The starting design is a 74-residue minibinder that lays two helices across a largely helical face of ribonuclease VapC from Spirochaetota.

Target sequence: MIFLDTHVAVWLFADKRLVPQEVLALIDAEEAFISPMAALETEYLCEIGRIAVDSRTILAALGESIGLRVEERHLARALLAARDLKWTRDPFDRIIVAHAEAMSAPLVTRDSTVLQHCRLARWGPA

Starting binder sequence: MSFEEFFQRFLRSLRRYFKEELSEIAAELRASGESPSAEEVEAEVMAVLEQHFEAIIEQRRRRRRRRRRRRLRQ

Predicted structure:
């Protein structure tokens, strides 16, 4: 299994050319999941005008195109563990990273801070 | 619907996902000598989530150029 962060899901939905080919290949080779917190973040981004499409539309489209699913297991553990992730102050990132760690799953992200501090974080290609 | 309303509906829908997990966490904490109920663990989880939600809302209100003073100083 592999987790996608919020921005990766948005990029795959809006314009997959923003995602390097090796990262696309990684996502296609695994069962792709997102945390419910990443789904919540897409709704937040829609509300504040950063994206034009709501969470439900993104999830439905990615469910059809790449088999994306929302992973609800271990979310409570992730929320409790997120208190200890002091290297980031972004609440969504803390919970999303903690959730991937609770599932022992790779997390696809371009965020340099997450890549530096989370051993499961990947931006594959290069 | 506002993000706060969506967030509250999202919290209510999460209880289905938490049911078995909260029992597992409570059982694990029992092995450590203190034995909170599943309801106490749920309360802590929800409090952590609500704390993060409040921080996001406060941050966005400030950045939305509230500047607090609309220009009464002009």
């Amino acid at each position: 299994m592999i987790f996608l962060d919020t921005h990766v899901a948005v990029w795959l939905f809006a314009d997959k050319r923003l995602v390097p080919q090796e990262v696309l290949a990684l996502i296609d080779a695994e069962e792709a999941f997102i945390s419910p917190m990443a789904a919540l973040e897409t709704e937040y981004l829609c509300e504040i005008g950063r994206i034009a499409v709501d969470s439900r539309t993104i999830l439905a489209a990615l469910g059809e195109s790449i088999g994306l699913r929302v992973e609800e297991r271990h979310l409570a553990r992730a929320l409790l563990a997120a208190r200890d992730l002091k290297w980031t102050r972004d609440p969504f990132d803390r919970i999303i990273v903690a959730h991937a760690e609770a599932m022992s799953a790779p997390l696809v992200t371009r965020d340099s801070t997450v890549l530096q501090h989370c051993r499961l974080a990947r931006w594959g290609p290069a | 619907m506002s993000f706060e309303e969506f967030f509250q509906r999202f919290l209510r829908s999460l209880r289905r996902y938490f049911k078995e997990e909260l029992s597992e966490i409570a059982a694990e904490l029992r092995a450590s000598g203190e034995s909170p109920s599943a309801e106490e663990v749920e309360a802590e989880v929800m409090a952590v989530l609500e704390q993060h939600f409040e921080a996001i809302i406060e941050q966005r209100r400030r950045r939305r150029r509230r500047r607090r003073r609309r220009r009464l100083r002009q």

All structures here are predictions, and the binding outcomes are computed from them rather than measured. In the binder's first helix, F3, F6, F7 and F10 gather around target L40, L14 and F18 meet target L75, and E21, E24 and E28 face target R77. The second helix runs from target L79, L80 and R83 to target P91, F92 and Y44. Each candidate is made from, and compared with, the best design so far, called the parent.

## Candidate 1: position 21

The replacement is E to N at position 21. The glutamate lies against target H74, A76 and R77 and hydrogen bonds to the backbone of L75, A76 and R77. Scoring the replacement suggests poorer binding to the target. The variant cannot be placed reliably, but a shorter, neutral side chain is probably less able to reach and hold that stretch of backbone. The parent stays.

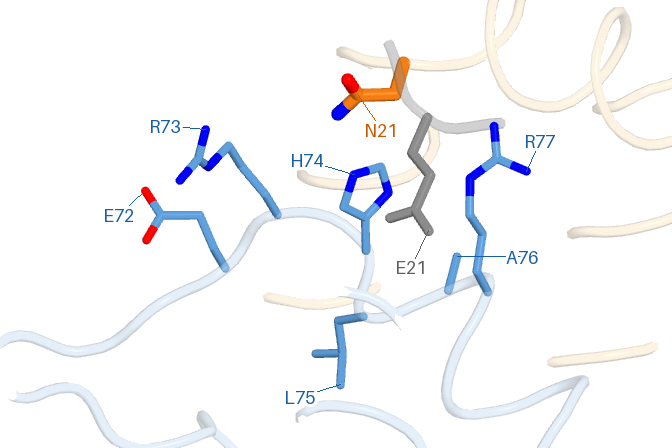
E to N at position 21, overlaid on the parent's pose near target H74, L75, A76 and R77, with the old side chain gray, the new one orange and the target's residues blue. These views use one predicted model apiece and draw its polar contacts as dashes; the description keeps to bonds found in a majority of the models.

## Candidate 2: positions 3, 14 and 28

This candidate combines F to G at position 3, L to D at 14 and E to N at 28. Binder F3 contacts target L40, Y44 and E47, L14 meets target L75, and E28 forms a salt bridge with target R77. On this prediction, the set would make binding weaker. No dependable pose emerges. Losing a ring, putting a charge beside a leucine and giving up an ion pair could each contribute. None is kept.

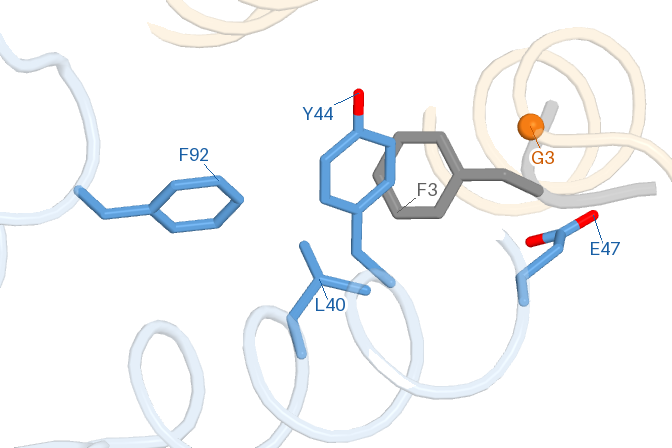
F to G at position 3, with target L40, Y44, E47 and F92.

## Candidate 3: position 52

The replacement is H to L at position 52, where the second-helix histidine rests on target P91 and I95. The variant's predicted engagement with the target likely intensifies. The leucine contacts target R94 and I95, and an aliphatic side chain plausibly suits this mostly nonpolar patch better than a polar ring. This becomes the parent.

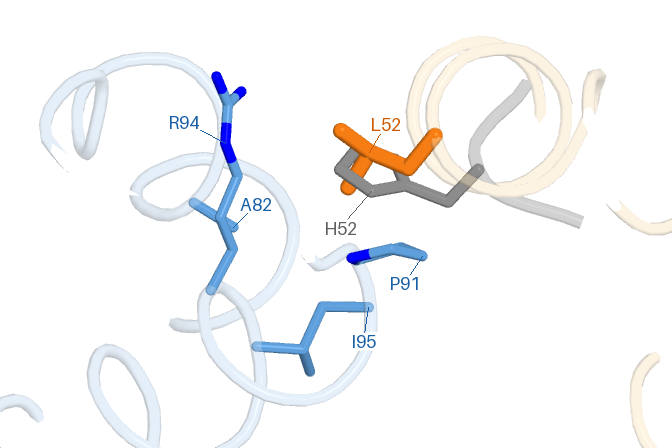
H to L at position 52, with target A82, P91, R94 and I95.

## Candidate 4: position 21

The replacement is E to Y at position 21. In this parent, the glutamate touches target H74 and A76, bonds to the backbone of L75 through R77, and pairs with the charge of R77. The computed reading is a probable large loss in affinity. The variant's placement is uncertain. Since both a smaller and a larger neutral residue fare poorly, the site appears to need glutamate's reach and charge. The parent stays.

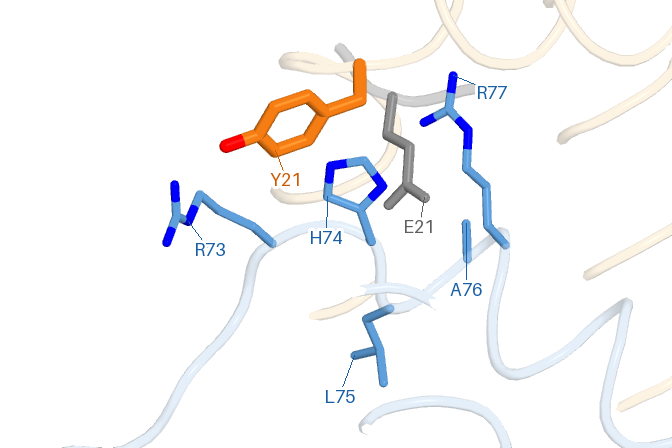
E to Y at position 21, overlaid on the parent's pose near target H74, L75, A76 and R77.

## Candidate 5: position 25

The replacement is I to V at position 25, where the first-helix isoleucine touches target A76 and R77. In a word, the predicted effect is neutral. Valine keeps the contact with R77 but loses A76, suggesting that the extra carbon contributes little. Isoleucine is retained.

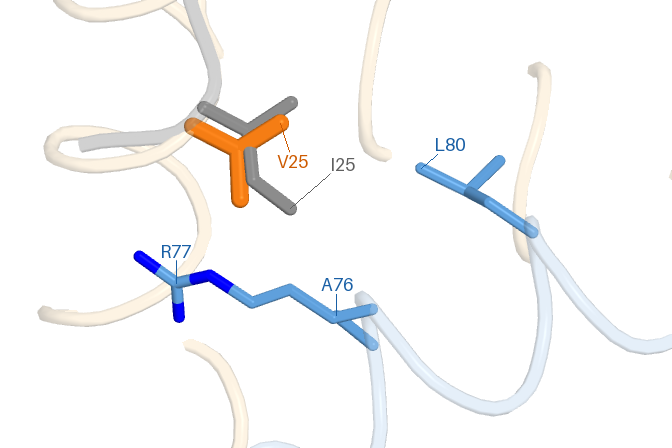
I to V at position 25, with target A76, R77 and L80.

## Candidate 6: positions 17 and 53

This candidate pairs Y to N at position 17 with F to Y at 53. Binder Y17 leans on target E72, while F53 contacts target M37, L40, P91, F92 and I95. Scoring the pair suggests better binding to the target.

Binder N17 hydrogen bonds to target E72, whereas Y53 makes no consistent contact. Nearby, binder L52 exchanges target R94 for M37 and P91, and binder V48 gains target L79. The new bond and the repacking may outweigh the lost ring contacts, though neither replacement can be credited alone. Both are carried forward.

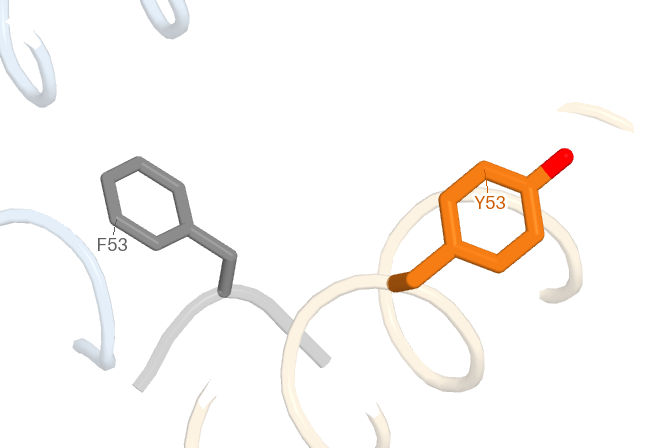
F to Y at position 53, with the old binder overlaid on the new pose and no target residue near enough to draw.

## Candidate 7: positions 44 and 49

The replacements are E to Y at position 44 and L to M at 49, both in the second helix. Binder E44 forms a salt bridge with target R83, and L49 touches target L79. On this prediction, they would make binding much weaker. The model does not settle on a pose. Tyrosine cannot supply the ion pair, and methionine may fit less well against L79, but their shares are unknown. Both are dropped.

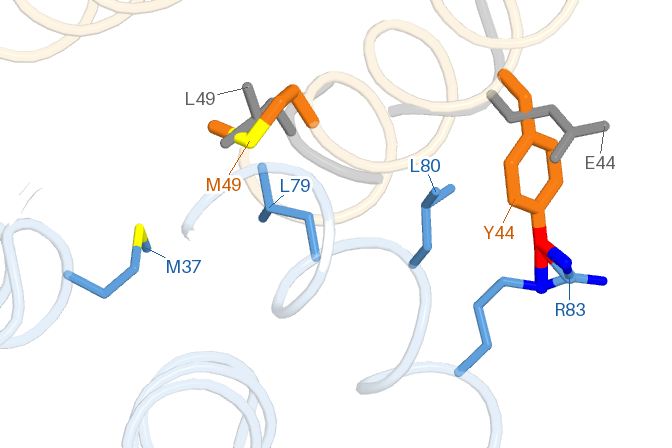
E to Y at position 44 and L to M at 49, with target M37, L79, L80 and R83.

## Candidate 8: position 64

The replacement is R to E at position 64, a second-helix site without lasting target contact in this parent. The variant's predicted engagement likely remains steady. Glutamate also stays clear of the target, which probably explains why reversing the charge matters so little. Arginine is retained.

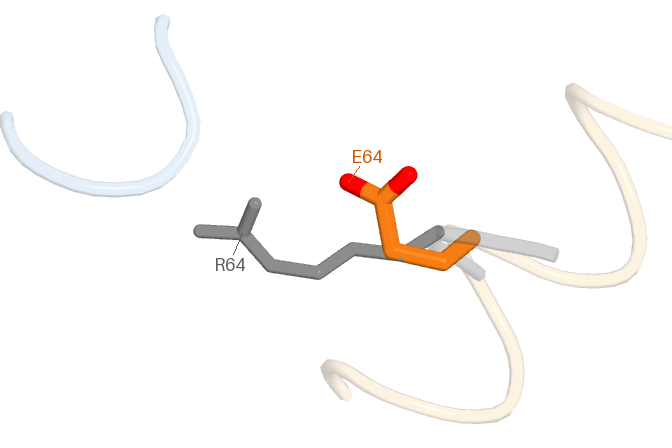
R to E at position 64, with the old binder overlaid on the new pose and no target residue near enough to draw.

## Candidate 9: positions 3 and 17

This candidate combines F to I at position 3 with N to T at 17. Binder F3 touches target L40, E43, Y44 and E47, and N17 hydrogen bonds to target E72. The computed reading is probably no real difference in affinity.

Binder I3 loses L40 but keeps the other partners and makes a backbone hydrogen bond to E47, while T17 still bonds to E72. Binder E4 also comes near the like-charged target E47. Each replacement seems to preserve its site's main role. The parent stays.

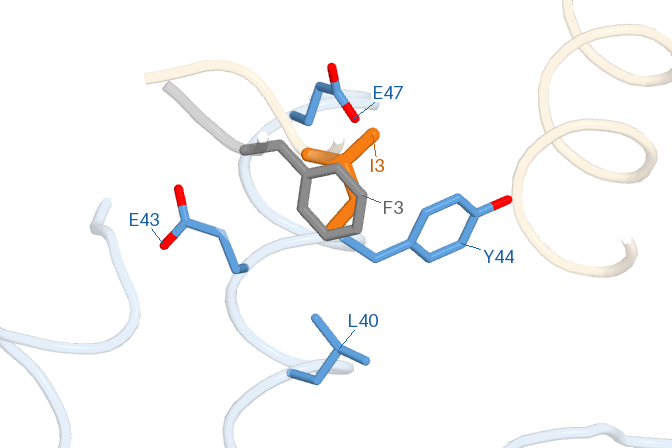
F to I at position 3, with target L40, E43, Y44 and E47.

## Candidate 10: positions 52, 63 and 67

The replacements are L to V at position 52, R to V at 63 and R to M at 67. Binder L52 touches target M37 and P91, R63 lies against target I48 and near target R50, and R67 has no regular partner. The one-word prediction is better.

Binder V52 now contacts target I95, V63 keeps I48, and M67 only grazes I48. Removing the positive charge near R50 may help, even as binder E4 approaches target E47, but no replacement is isolated. All three enter the parent.

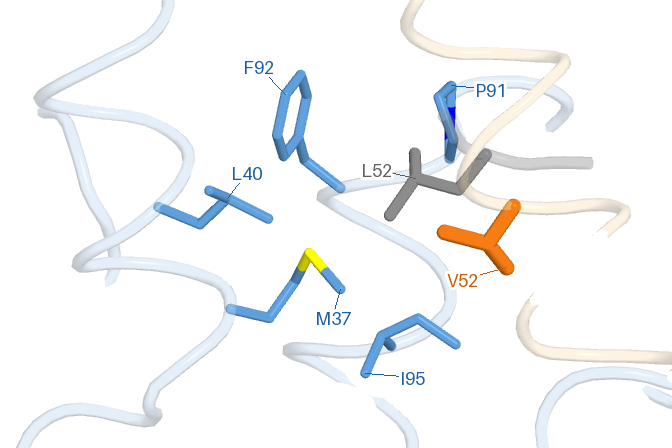
L to V at position 52, with target M37, L40, P91, F92 and I95.

## Candidate 11: position 6

The replacement is F to H at position 6, where the first-helix ring contacts target A39, L40, E43 and S55. Scoring it suggests better binding to the target. Histidine touches only E43, but also hydrogen bonds to it. A ring that offers the carboxylate a polar partner apparently serves better than broader nonpolar contact. The histidine is carried forward.

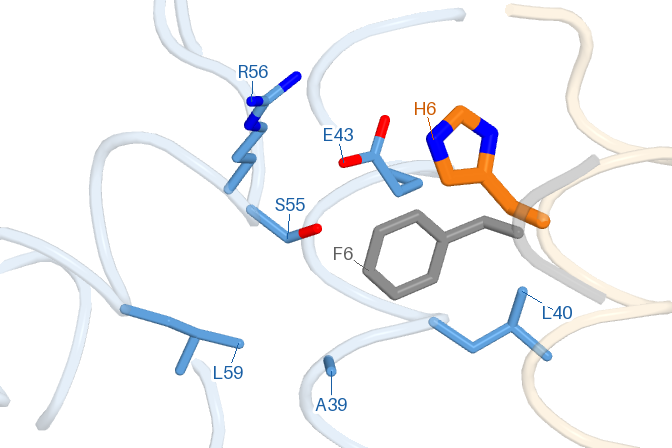
F to H at position 6, with target A39, L40, E43 and S55.

## Candidate 12: positions 10 and 48

This candidate pairs F to K at position 10 with V to R at 48. Binder F10 covers target P36, M37 and L75, and V48 touches target L79 and R83. On this prediction, the pair would make binding far weaker.

Binder K10 shifts to target L40 and forms a salt bridge with target E43, which binder H6 no longer rests against. Binder R48 keeps valine's partners but sits near the like-charged target R94. Uncovering the hydrophobic patch and adding repulsion could both outweigh the new bridge. Neither replacement is kept.

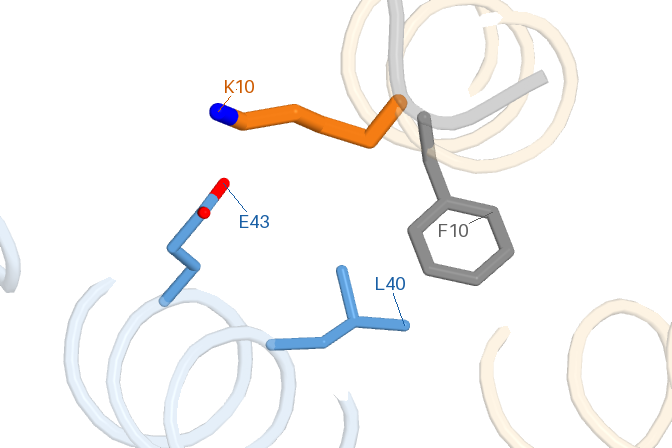
F to K at position 10, with the old binder overlaid on the new pose beside target L40 and E43.

## Candidate 13: position 48

The replacement is V to P at position 48, where valine meets target L79 and R83 from within the second helix. The variant's predicted engagement likely fades sharply. Proline keeps both partners and adds target I95, while binder S13 loses target P36 and E72. The local contacts do not explain the drop. Proline lacks a backbone NH and may distort the helix. Valine stays.

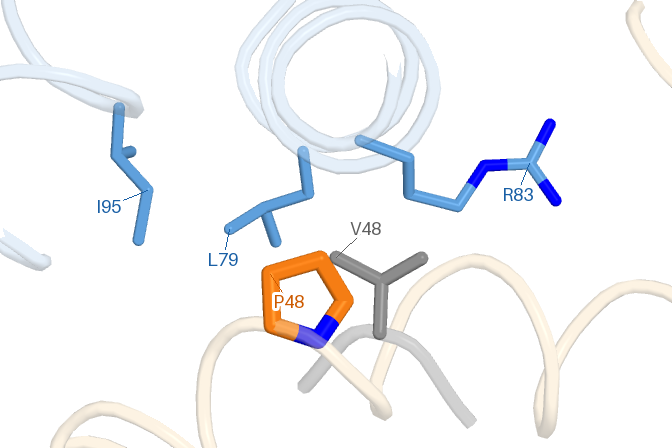
V to P at position 48, with target L79, R83 and I95.

## Candidate 14: position 18

The replacement is F to S at position 18, where the first-helix ring now touches only target A76. The computed reading is a probable gain in affinity.

Serine hardly reaches A76, so any benefit seems indirect. Binder E21 gains a hydrogen bond to the backbone of target R77, F10 gains target L40, and F3 makes a backbone bond to target E47, although binder S13 loses target P36 and E72. Removing the bulky ring may let the helix seat better. This becomes the parent.

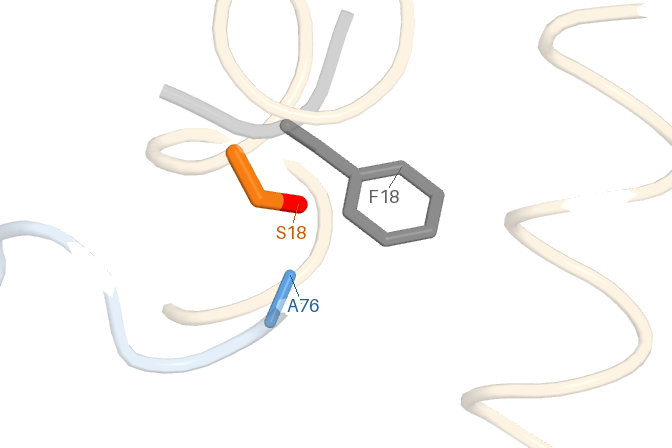
F to S at position 18, with target A76.

## Candidate 15: positions 5, 53 and 63

The replacements are E to D at position 5, Y to M at 53 and V to R at 63. Binder E5 and Y53 have no persistent target contact, and V63 just brushes target Y44. Put in one word, the predicted result is worse.

Binder D5 and M53 remain away from the target, and R63 contacts target I48. Binder Q59 loses its hydrogen bond to target Y44, and binder R60 loses I48. The restored arginine may disturb these neighbours, but the other replacements could also matter. The parent stays.

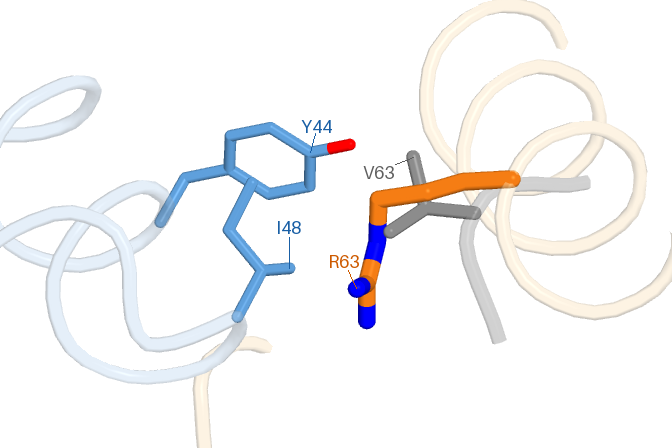
V to R at position 63, with target Y44 and I48.

## Candidate 16: positions 7 and 24

This candidate combines F to R at position 7 with E to Q at 24. Binder F7 rests on target L40, and E24 forms a salt bridge with target R77. Scoring the pair suggests much poorer binding to the target. Binder R7 finds no stable partner, Q24 only skims R77, and binder Q59 loses its bond to target Y44. The lost hydrophobic contact and the lost ion pair are both plausible causes. Neither replacement is kept.

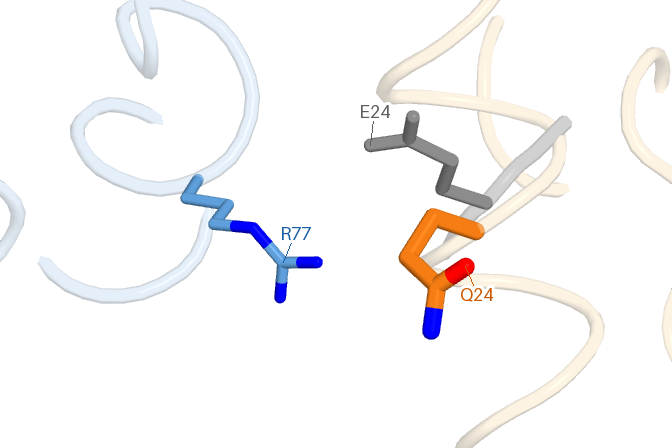
E to Q at position 24, with target R77.

## The final design

The best design is candidate 14, which has a confidently modelled interface and is predicted to bind far better than the start. It differs from the start by H6, N17, S18, V52, Y53, V63 and M67.

Final binder sequence: MSFEEHFQRFLRSLRRNSKEELSEIAAELRASGESPSAEEVEAEVMAVLEQVYEAIIEQRRRVRRRMRRRRLRQ

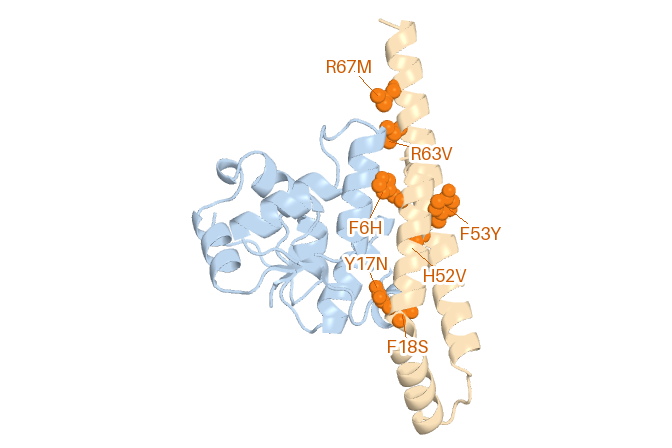
The final complex, with the target pale blue, the binder pale orange and the side chains that differ from the start as orange spheres.

The predictions favor a hydrophobic centre with matched polar partners around it. Binder F3, F7, F10 and L14 cover the target surface formed by P36, M37, L40, Y44 and L75. Binder V45, V48 and L49 meet target L79, and V52 and I56 cover target I95, P91 and F92. Position 52 does better with an aliphatic residue than with histidine, and position 18 with serine than with phenylalanine.

Among the polar positions, glutamate at binder 21 has the clearest support, holding the target backbone at A76 and R77. Binder E24 and E28 pair with target R77, and E44 with target R83, though these are tested only in combinations. Hydrogen bond donors at binder 6 and 17 suit target E43 and E72.

The predictions argue against replacing E21 with a neutral residue or putting proline at 48. With less certainty about the individual positions, they also disfavor charges at hydrophobic sites, loss of the acidic partners for the target's arginines, and positive charge near target R50 or R94.